Side-chain changes in a minibinder against a Pelagibacterium c-type cytochrome

The target was a c-type cytochrome from Pelagibacterium, or possibly one domain of it.

Target sequence: MKTRPHPSKMPHFSSTRRGLGCALVLTGLIAFPAIAQDYGLEGGAIGVEQVERGQQEYLDNCASCHGEDLHSVLSTAPDLTGSVFKYGWAGQTVGAKYNVISATMPAGMGGSLSDQTYIDIVAYILSVNGIATSDDGELPADPEALQSITIAAP

Its binding site combined a helical surface, the neighboring loops and a stretch near the N-terminus. The binder was an 86-residue miniprotein with four helices.

Starting binder sequence: QEYYTPTQAQLIFFDVMDKNDVSESDKNLVVRFANMKDVSEEVKEQIYELFSRLFRKYYEDEDDLEAAYAIAEYAEYLLEQLEANQ

The two are predicted to dock like this:
């Protein structure tokens, strides 16, 4: 395992040290109000009972770091809503998010929960972010099947 | 000894942007830069200024070294991706 020295300054992205900032007046921004938008699932569904199981498992295993409302008070445990969900979850497969969470969470104990428990927790997170539950289906217990289910942005 | 994976550092950075009321325009700029869709010199400077401001806030003002290091590690990851994209 490699270790990296912790930096005391940010690295530059520019190849030159003399970037003269140009304060271009770019855009008449069309300022739409920030409206909560519904996300969806392509190729799958989250179940009502699955979300209820996931909520309890989330409270038992995740909420101490990520917050009971998915809003974390720890700077190193990101929120599971807001921009983190919009830019870090939307557009990806459910399987991709399951893989990251099951491998790395809970912190220091990645993989300690069952597949079903991780899948149920993911379903709960999706539901809190506005994905509608279904009476007739749920995320399958098969992690490979999750790779064909996509989190759709509004 | 600790480090953040690129995915962890990315998620922490987006959380940091939310907690600091970074505009949607700037968040979208970060997404486009991170996907190598817009790597002009002007964008590189804008991204550097954003990362530097957030890093300074946590490193100097908040004395939250764990968050500051996650910000810096995400920046290093993006620099590596930028160099590989040449």
């Amino acid at each position: 395992m490699k270790t990296r020295p912790h930096p005391s300054k940010m690295p530059h992205f520019s190849s030159t040290r003399r970037g003269l900032g140009c304060a271009l007046v770019l855009t008449g921004l069309i300022a739409f109000p920030a409206i909560a938008q519904d996300y969806g699932l392509e190729g799958g569904a989250i179940g009502v009972e699955q979300v209820e199981r996931g909520q309890q498992e989330y409270l038992d295993n995740c909420a101490s770091c990520h917050g009971e409302d998915l809003h974390s008070v720890l700077s190193t445990a990101p929120d599971l809503t807001g921009s983190v969900f919009k830019y870090g979850w939307a557009g990806q497969t459910v399987g991709a998010k399951y893989n990251v969470i099951s491998a790395t969470m809970p912190a220091g104990m990645g993989g300690s929960l069952s597949d079903q428990t991780y899948i149920d927790i993911v379903a709960y997170i999706l539901s809190v972010n506005g994905i509608a539950t279904s009476d007739d289906g749920e995320l399958p217990a098969d992690p490979e099947a999750l790779q064909s289910i996509t989190i759709a942005a509004p | 000894q600790e480090y953040y994976t690129p995915t962890q550092a990315q998620l922490i950075f987006f959380d940091v942007m939310d907690k600091n009321d970074v505009s949607e325009s700037d968040k979208n700029l970060v997404v486009r830069f991170a996907n190598m869709k817009d790597v002009s010199e002007e964008v590189k400077e804008q991204i550097y200024e954003l990362f530097s401001r957030l890093f300074r806030k946590y490193y100097e003002d908040e004395d939250d070294l764990e968050a500051a290091y996650a910000i810096a590690e995400y920046a290093e990851y993006l620099l590596e991706q930028l160099e590989a994209n040449q």

Every structure and outcome here came from a model's prediction, not from an experiment.

At the start, binder helices 1 and 2 faced the target's loop around Thr76 to Asp79 and its helix from Ser83 to Gly88. Binder helices 3 and 4 mostly met the target's N-terminal stretch, around Pro7 to Phe13. Each candidate was compared with its parent, the best design up to that point, and all changes were made in the binder.

1. L11Q replaced a helix 1 leucine that rested against target Pro78, Val84 and Gly88. With glutamine swapped in, the design ended up a far weaker predicted binder, and the parent stayed. The model found no reliable binding arrangement. Most likely a polar amide was a poor match for this nonpolar patch, where it would shed water without gaining good hydrogen bonds.

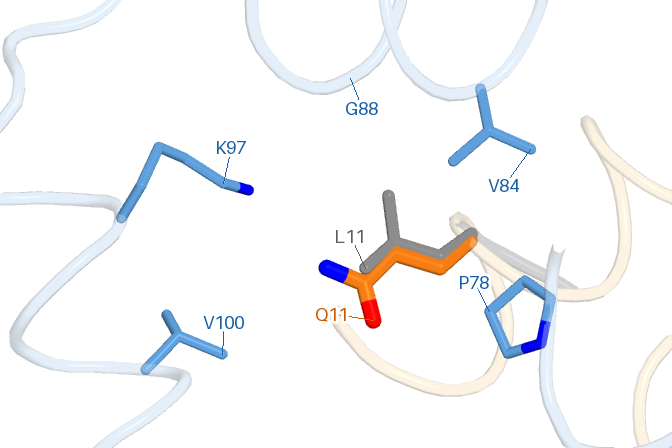
L11Q overlaid on the parent's pose near target Pro78, Val84 and Gly88, with the old side chain gray, the new one orange and target residues blue. Each close-up shows one of several predicted models, with close polar atoms joined by dashes; the description keeps to bonds found in a majority of the models.

2. L79I changed a helix 4 leucine that touched target Phe13. What it did, basically, was leave predicted binding about as it was, so it was not kept. Isoleucine reached both Pro11 and Phe13 of the target, while binder Tyr48 lost its contact with that proline. The two similar hydrophobic side chains apparently made an even trade.

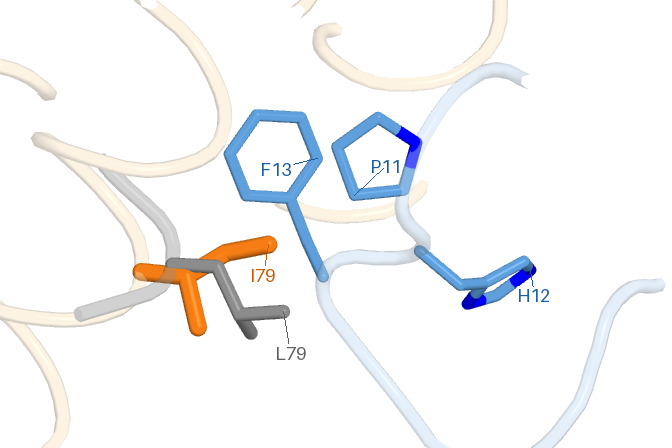
L79I beside target Pro11, His12 and Phe13.

3. L11T+Y48L+F55Y altered the leucine on the target's Val84 patch and two helix 3 aromatics. Binder Tyr48 had lain along target Met10, Pro11 and His12, and binder Phe55 along target Ser8, Lys9 and Met10. Engineered into the parent, the set greatly loosened predicted binding and was dropped. No dependable complex emerged. Given candidate 1, the short, polar threonine was a reasonable suspect, though this candidate did not isolate it.

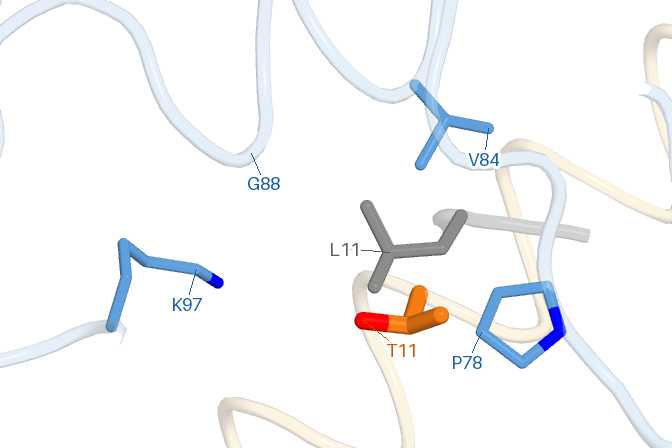
L11T with target Pro78, Val84, Gly88 and Lys97.

4. D15Y+S52W+A72F introduced three aromatic rings. Binder Asp15 had touched target Pro78, Asp79 and Val84, hydrogen bonding to the Asp79 backbone despite the nearby like charge. Binder Ser52 had grazed target Met10, and binder Ala72 had met target Pro7. The predicted verdict on this trio was strongly unfavorable, and the parent was retained. The binder could not be placed with confidence. Losing the hydrogen bond or crowding the interface with rings may have outweighed any relief from charge repulsion.

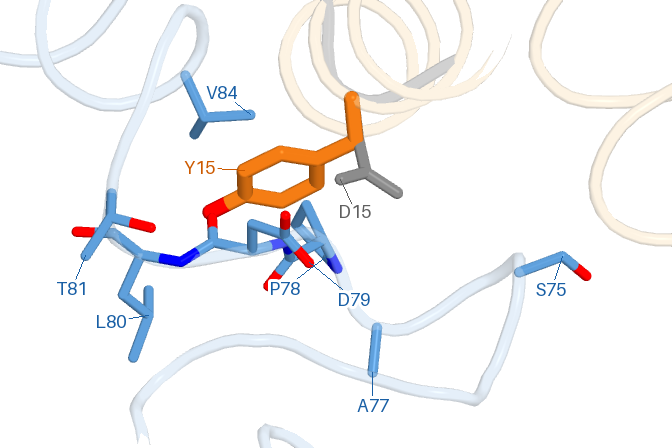
D15Y superimposed on the parent's pose near target Pro78, Asp79 and Val84.

5. F14Y added a hydroxyl to a helix 1 ring that sat against target Val84 and Tyr87. Under this change, predicted affinity went up sharply, and the candidate became the parent. Tyrosine kept both contacts and also reached target Gly88. It may have covered the target helix more completely while preserving the aromatic packing. No new hydrogen bond appeared, and the contacts only partly explained so large a gain.

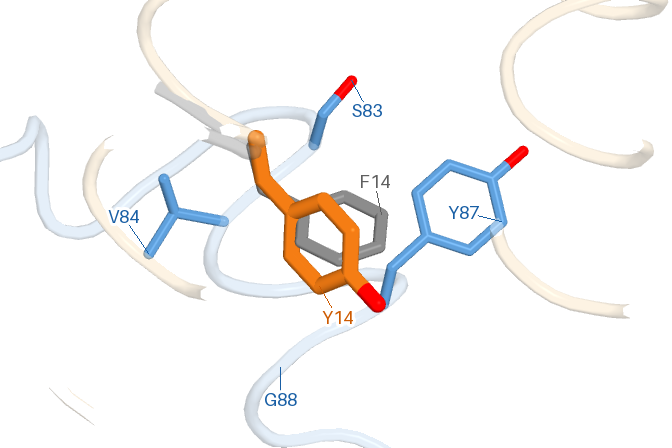
F14Y against target Ser83, Val84, Tyr87 and Gly88.

6. F55Y, this time alone, changed the helix 3 ring lying along target Ser8, Lys9 and Met10. With it swapped in, the design ended up a stronger predicted binder, and the change was carried forward. The tyrosine contacted target Pro7 and Met10 and hydrogen bonded to the Pro7 backbone. Elsewhere, binder Glu66 gained a salt bridge to target Arg4. The hydroxyl plausibly helped by engaging exposed loop backbone, which a phenylalanine ring cannot hydrogen bond to in this way.

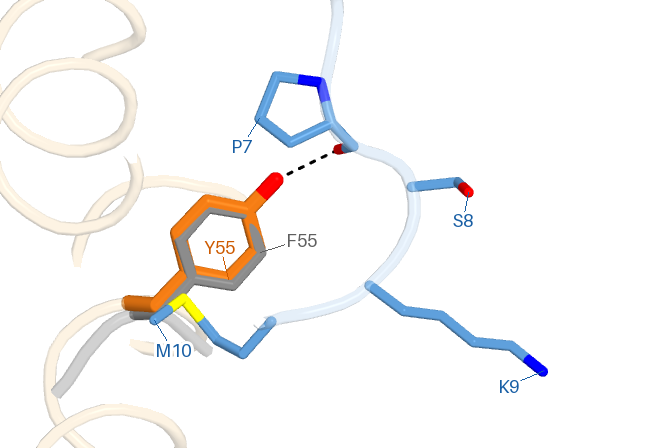
F55Y alongside target Pro7, Ser8, Lys9 and Met10.

7. E2D shortened an acidic loop residue whose backbone hydrogen bonded to target Arg4. Its basic effect was to leave modelled binding about the same, and the parent stood. The backbone bond moved to target Lys2, and binder Lys19 picked up a contact with target His71. Because the hydrogen bond used the main chain and the charge was conserved, side-chain length probably mattered little.

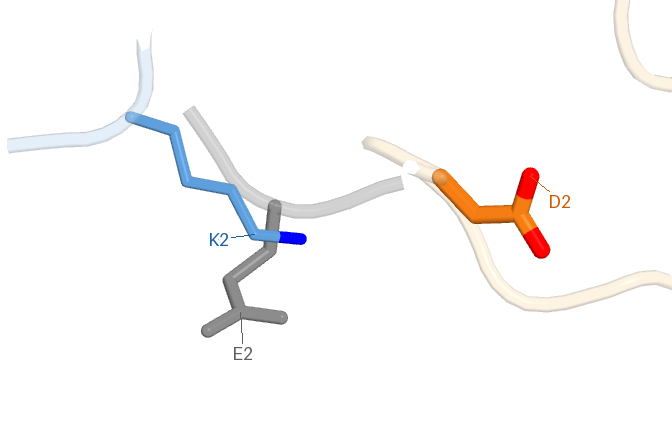
E2D near target Lys2, with the parent laid onto the candidate's pose.

8. Y4L+K27V+I47A spanned three parts of the binder. Its Tyr4 had brushed target Arg4 and Thr76, its Lys27 had hydrogen bonded to target Ser83 while leaning on Tyr87, and its Ile47 had touched target Phe13. Built into the parent, these changes severely loosened predicted binding and were discarded. There was no trustworthy pose to inspect. Valine could not have supplied lysine's side-chain hydrogen bond, but reduced packing at the other positions may also have contributed.

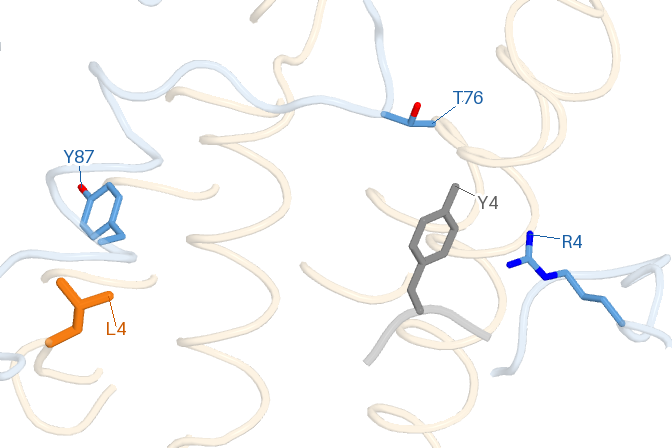
Y4L overlaid on the parent's pose, with target Arg4, Thr76 and Tyr87.

9. V31W+E45Q+L78W changed binder Val31, which touched target Tyr87, binder Glu45, which hydrogen bonded to target Ser14, and binder Leu78, which met target Phe13. The computed binding verdict was heavily unfavorable, so none was kept. The model could not settle on a complex. Two bulky tryptophans might have overfilled spaces suited to aliphatic side chains, although their effect could not be separated from the lost charge.

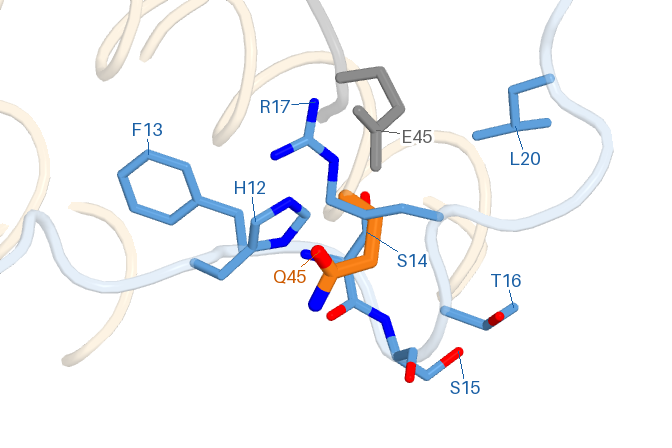
E45Q placed on the parent's pose near target Phe13, Ser14 and Ser15.

10. K19N replaced the helix 1 lysine that formed a salt bridge with target Asp79. Under this single change, predicted affinity fell steeply, and lysine stayed. No convincing bound structure resulted. Asparagine is shorter and neutral, so loss of the salt bridge was the likely cause. The positive charge may also have helped binder Asp15 sit close to the same target aspartate.

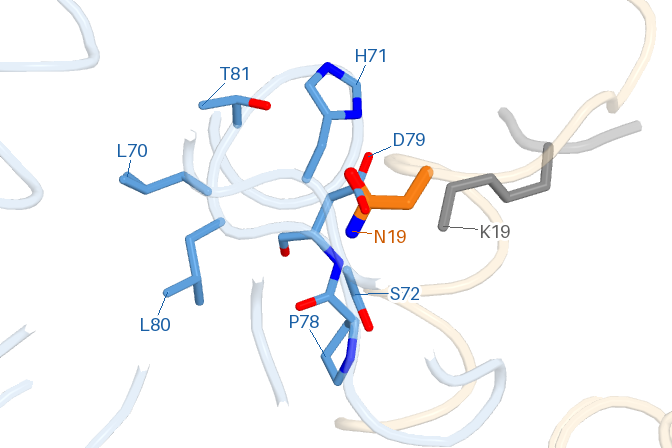
K19N superimposed on the parent's pose near target His71, Ser72 and Asp79.

11. K27I+E41D+D64H again changed the lysine that bridged target Ser83 and Tyr87. Binder Glu41 had only skimmed target Ser14 and Ser15, while binder Asp64 had hydrogen bonded to target Ser75. With all three swapped in, the design ended up a much weaker predicted binder and was set aside. Its placement was uncertain. Disrupting the hydrogen bonds to target Ser83 and Ser75 could account for this, but no single change could be blamed.

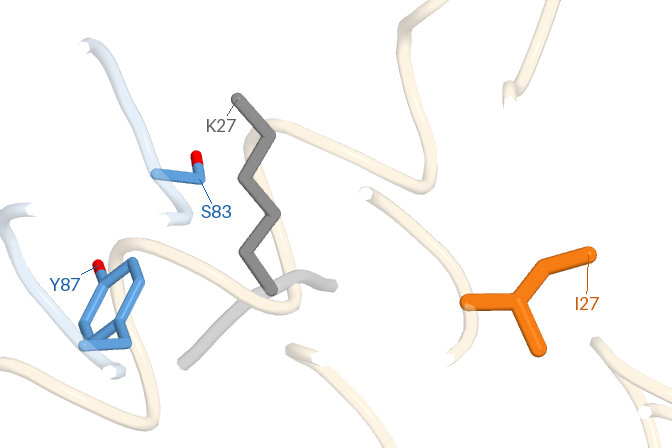
K27I laid onto the parent's pose beside target Ser83 and Tyr87.

12. I12L moved the side-chain branch in a helix 1 residue that touched target Thr76. What this did was reduce predicted binding, so isoleucine remained. Leucine contacted target Thr76 and Ala77, and binder Glu66 also met that threonine. However, binder Glu2, Tyr55 and Leu78 lost contacts with target Arg4, Pro7 and Phe13, respectively. The new shape may have nudged the interface enough to cost more along the target's N-terminal stretch than it gained locally.

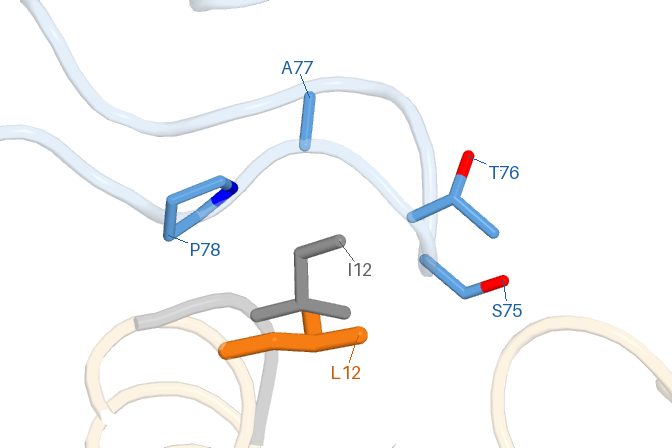
I12L next to target Ser75, Thr76, Ala77 and Pro78.

13. E24R reversed the charge of a helix 2 glutamate that made a salt bridge with target Lys86 and a hydrogen bond with target Tyr87. Engineered into the parent, it drastically loosened modelled binding and was rejected. The prediction offered no reliable new contacts. Arginine would put a positive charge opposite the target's lysine, presumably turning attraction into repulsion while also removing a hydrogen bond acceptor.

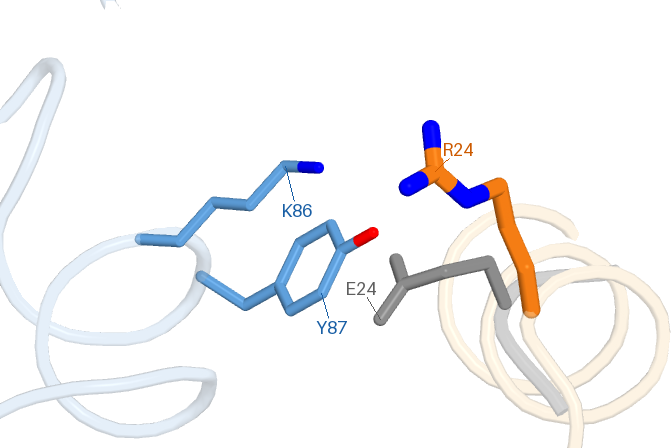
E24R overlaid on the parent's pose beside target Lys86 and Tyr87.

14. Y48L+E49T+Y59E lay entirely in binder helix 3. There, Tyr48 had contacted target Met10, Pro11 and His12, whereas binder Glu49 had no consistent partner and binder Tyr59 just grazed target Pro7. The predicted verdict was favorable, and this candidate became the parent. The leucine only brushed target Phe13, and the other two new residues made no lasting target contact. Binder Tyr58 and Ala67 gained contacts with target Ser75, while binder Phe33 and Lys44 left target Phe13 and binder Glu2 lost its bond to target Arg4. A better fit near target Ser75 was possible, but the contacts did not clearly explain the gain or assign it to one change.

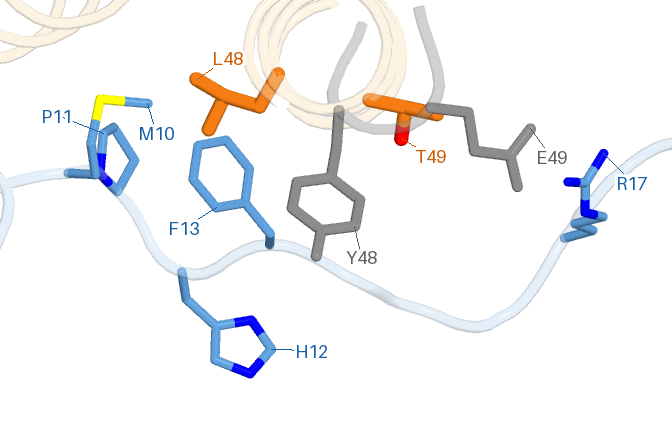
Y48L+E49T with target Met10, Pro11, His12 and Phe13.

15. K19H+K27Q+Y58N changed three contacting residues. Binder Lys19 by now touched target His71 and hydrogen bonded to the Ser72 backbone, besides pairing with Asp79. Binder Lys27 still engaged target Ser83 and Tyr87, and binder Tyr58 rested on target Ser75. Under this combination, expected affinity went far down, and the parent was kept. No clear binding mode emerged. Histidine is shorter than lysine and mostly neutral, so a lost salt bridge would fit candidate 10, though the other changes may have added to the cost.

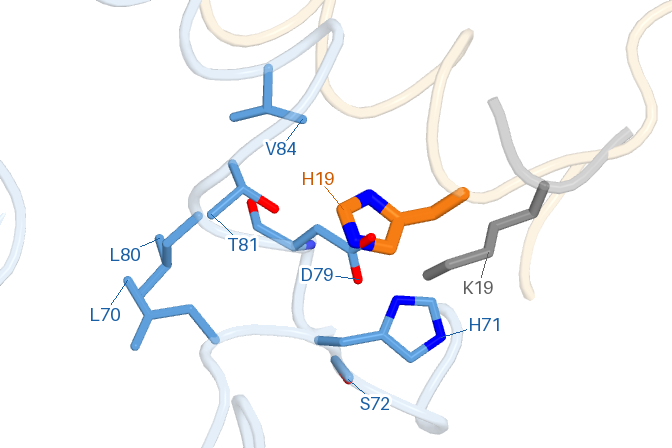
K19H placed on the parent's pose near target His71, Ser72 and Asp79.

16. F51V shrank a helix 3 residue that made only glancing contact with target Phe13. With valine swapped in, the design ended up a weaker predicted binder and was not taken forward. Valine had no steady target contact, and the binder shifted position. So little direct contact hardly explained the loss. The ring may have supported the binder's own helix packing, and valine also favors helices less.

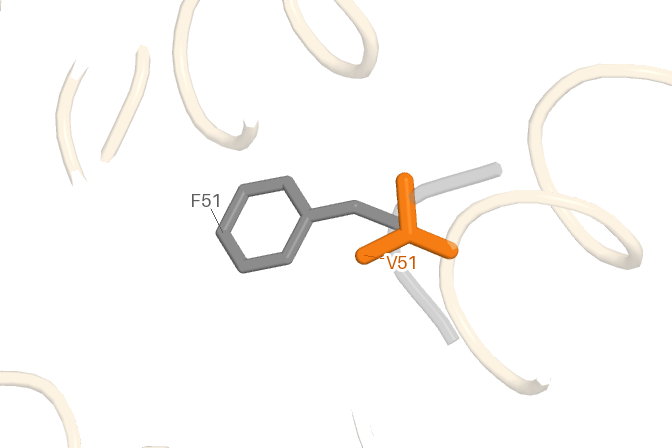
F51V, with no target residue close enough to be drawn.

17. T7V+K19I+S52M made three polar positions hydrophobic. Binder Thr7 had touched target Val100, binder Lys19 had engaged target His71, Ser72 and Asp79, and binder Ser52 had met target Phe13. What the set did, basically, was greatly reduce predicted binding, leaving the parent in place. The bound arrangement was unresolved. Losing the lysine's charge was again a plausible cause, though the other two changes were never tested alone.

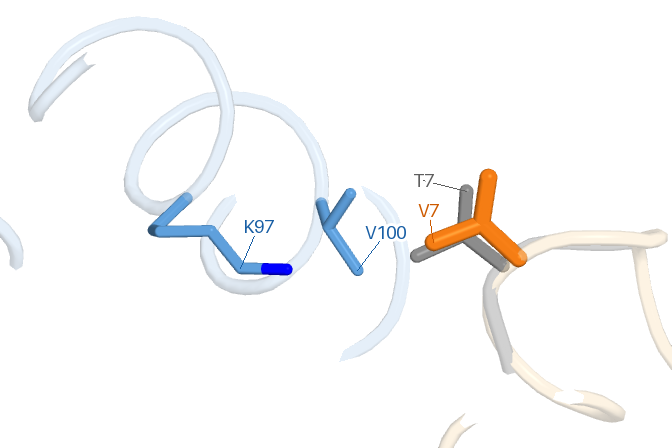
T7V superimposed on the parent's pose near target Lys97 and Val100.

The best design overall was candidate 14, which carried F14Y+Y48L+E49T+F55Y+Y59E relative to the start. It was predicted to bind far better than the starting design, with a confidently modelled interface.

Final binder sequence: QEYYTPTQAQLIFYDVMDKNDVSESDKNLVVRFANMKDVSEEVKEQILTLFSRLYRKYEEDEDDLEAAYAIAEYAEYLLEQLEANQ

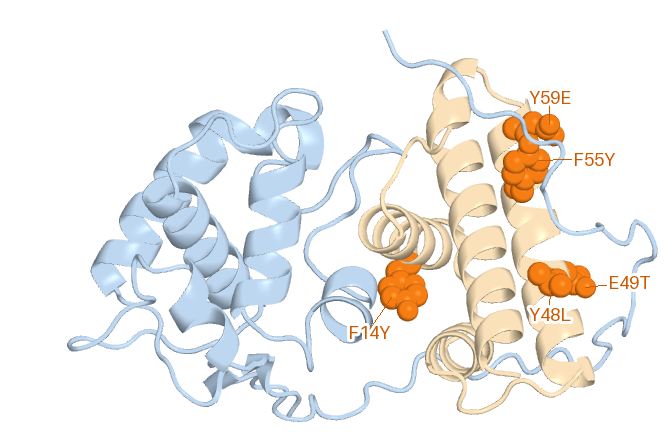
The whole final complex, with the target pale blue, the binder pale orange and side chains that differ from the start as orange spheres.

For this target, the predictions favored an interface centered on binder helices 1 and 2. Its nonpolar center used binder Leu11 on target Val84 and Gly88, with binder Tyr14 covering those residues and target Tyr87. Tyrosine was strongly preferred to phenylalanine there, and isoleucine was preferred to leucine at binder position 12, beside target Thr76.

Around that center, the predictions favored complementary charges: binder Lys19 opposite target Asp79, and binder Glu24 opposite target Lys86. Single changes supported both. The best design also kept hydrogen bonds from binder Asp15 to the target's Asp79 backbone, binder Asp18 and Lys27 to target Ser83, binder Asn28 to target Tyr87, and binder Asp64 to target Ser75. Those positions were changed only in groups or not at all, so their individual value remained uncertain.

The side facing the target's N-terminal stretch was more tolerant in the models. It favored tyrosine at binder position 55 and phenylalanine over valine at 51, accepted leucine or isoleucine at 79, and benefited from Y48L+E49T+Y59E as a set. The predictions argued against a polar residue at binder position 11, removing the positive charge at 19 or reversing the charge at 24. More tentatively, they also disfavored replacing binder Lys27 or putting several large aromatics where smaller side chains already met the target.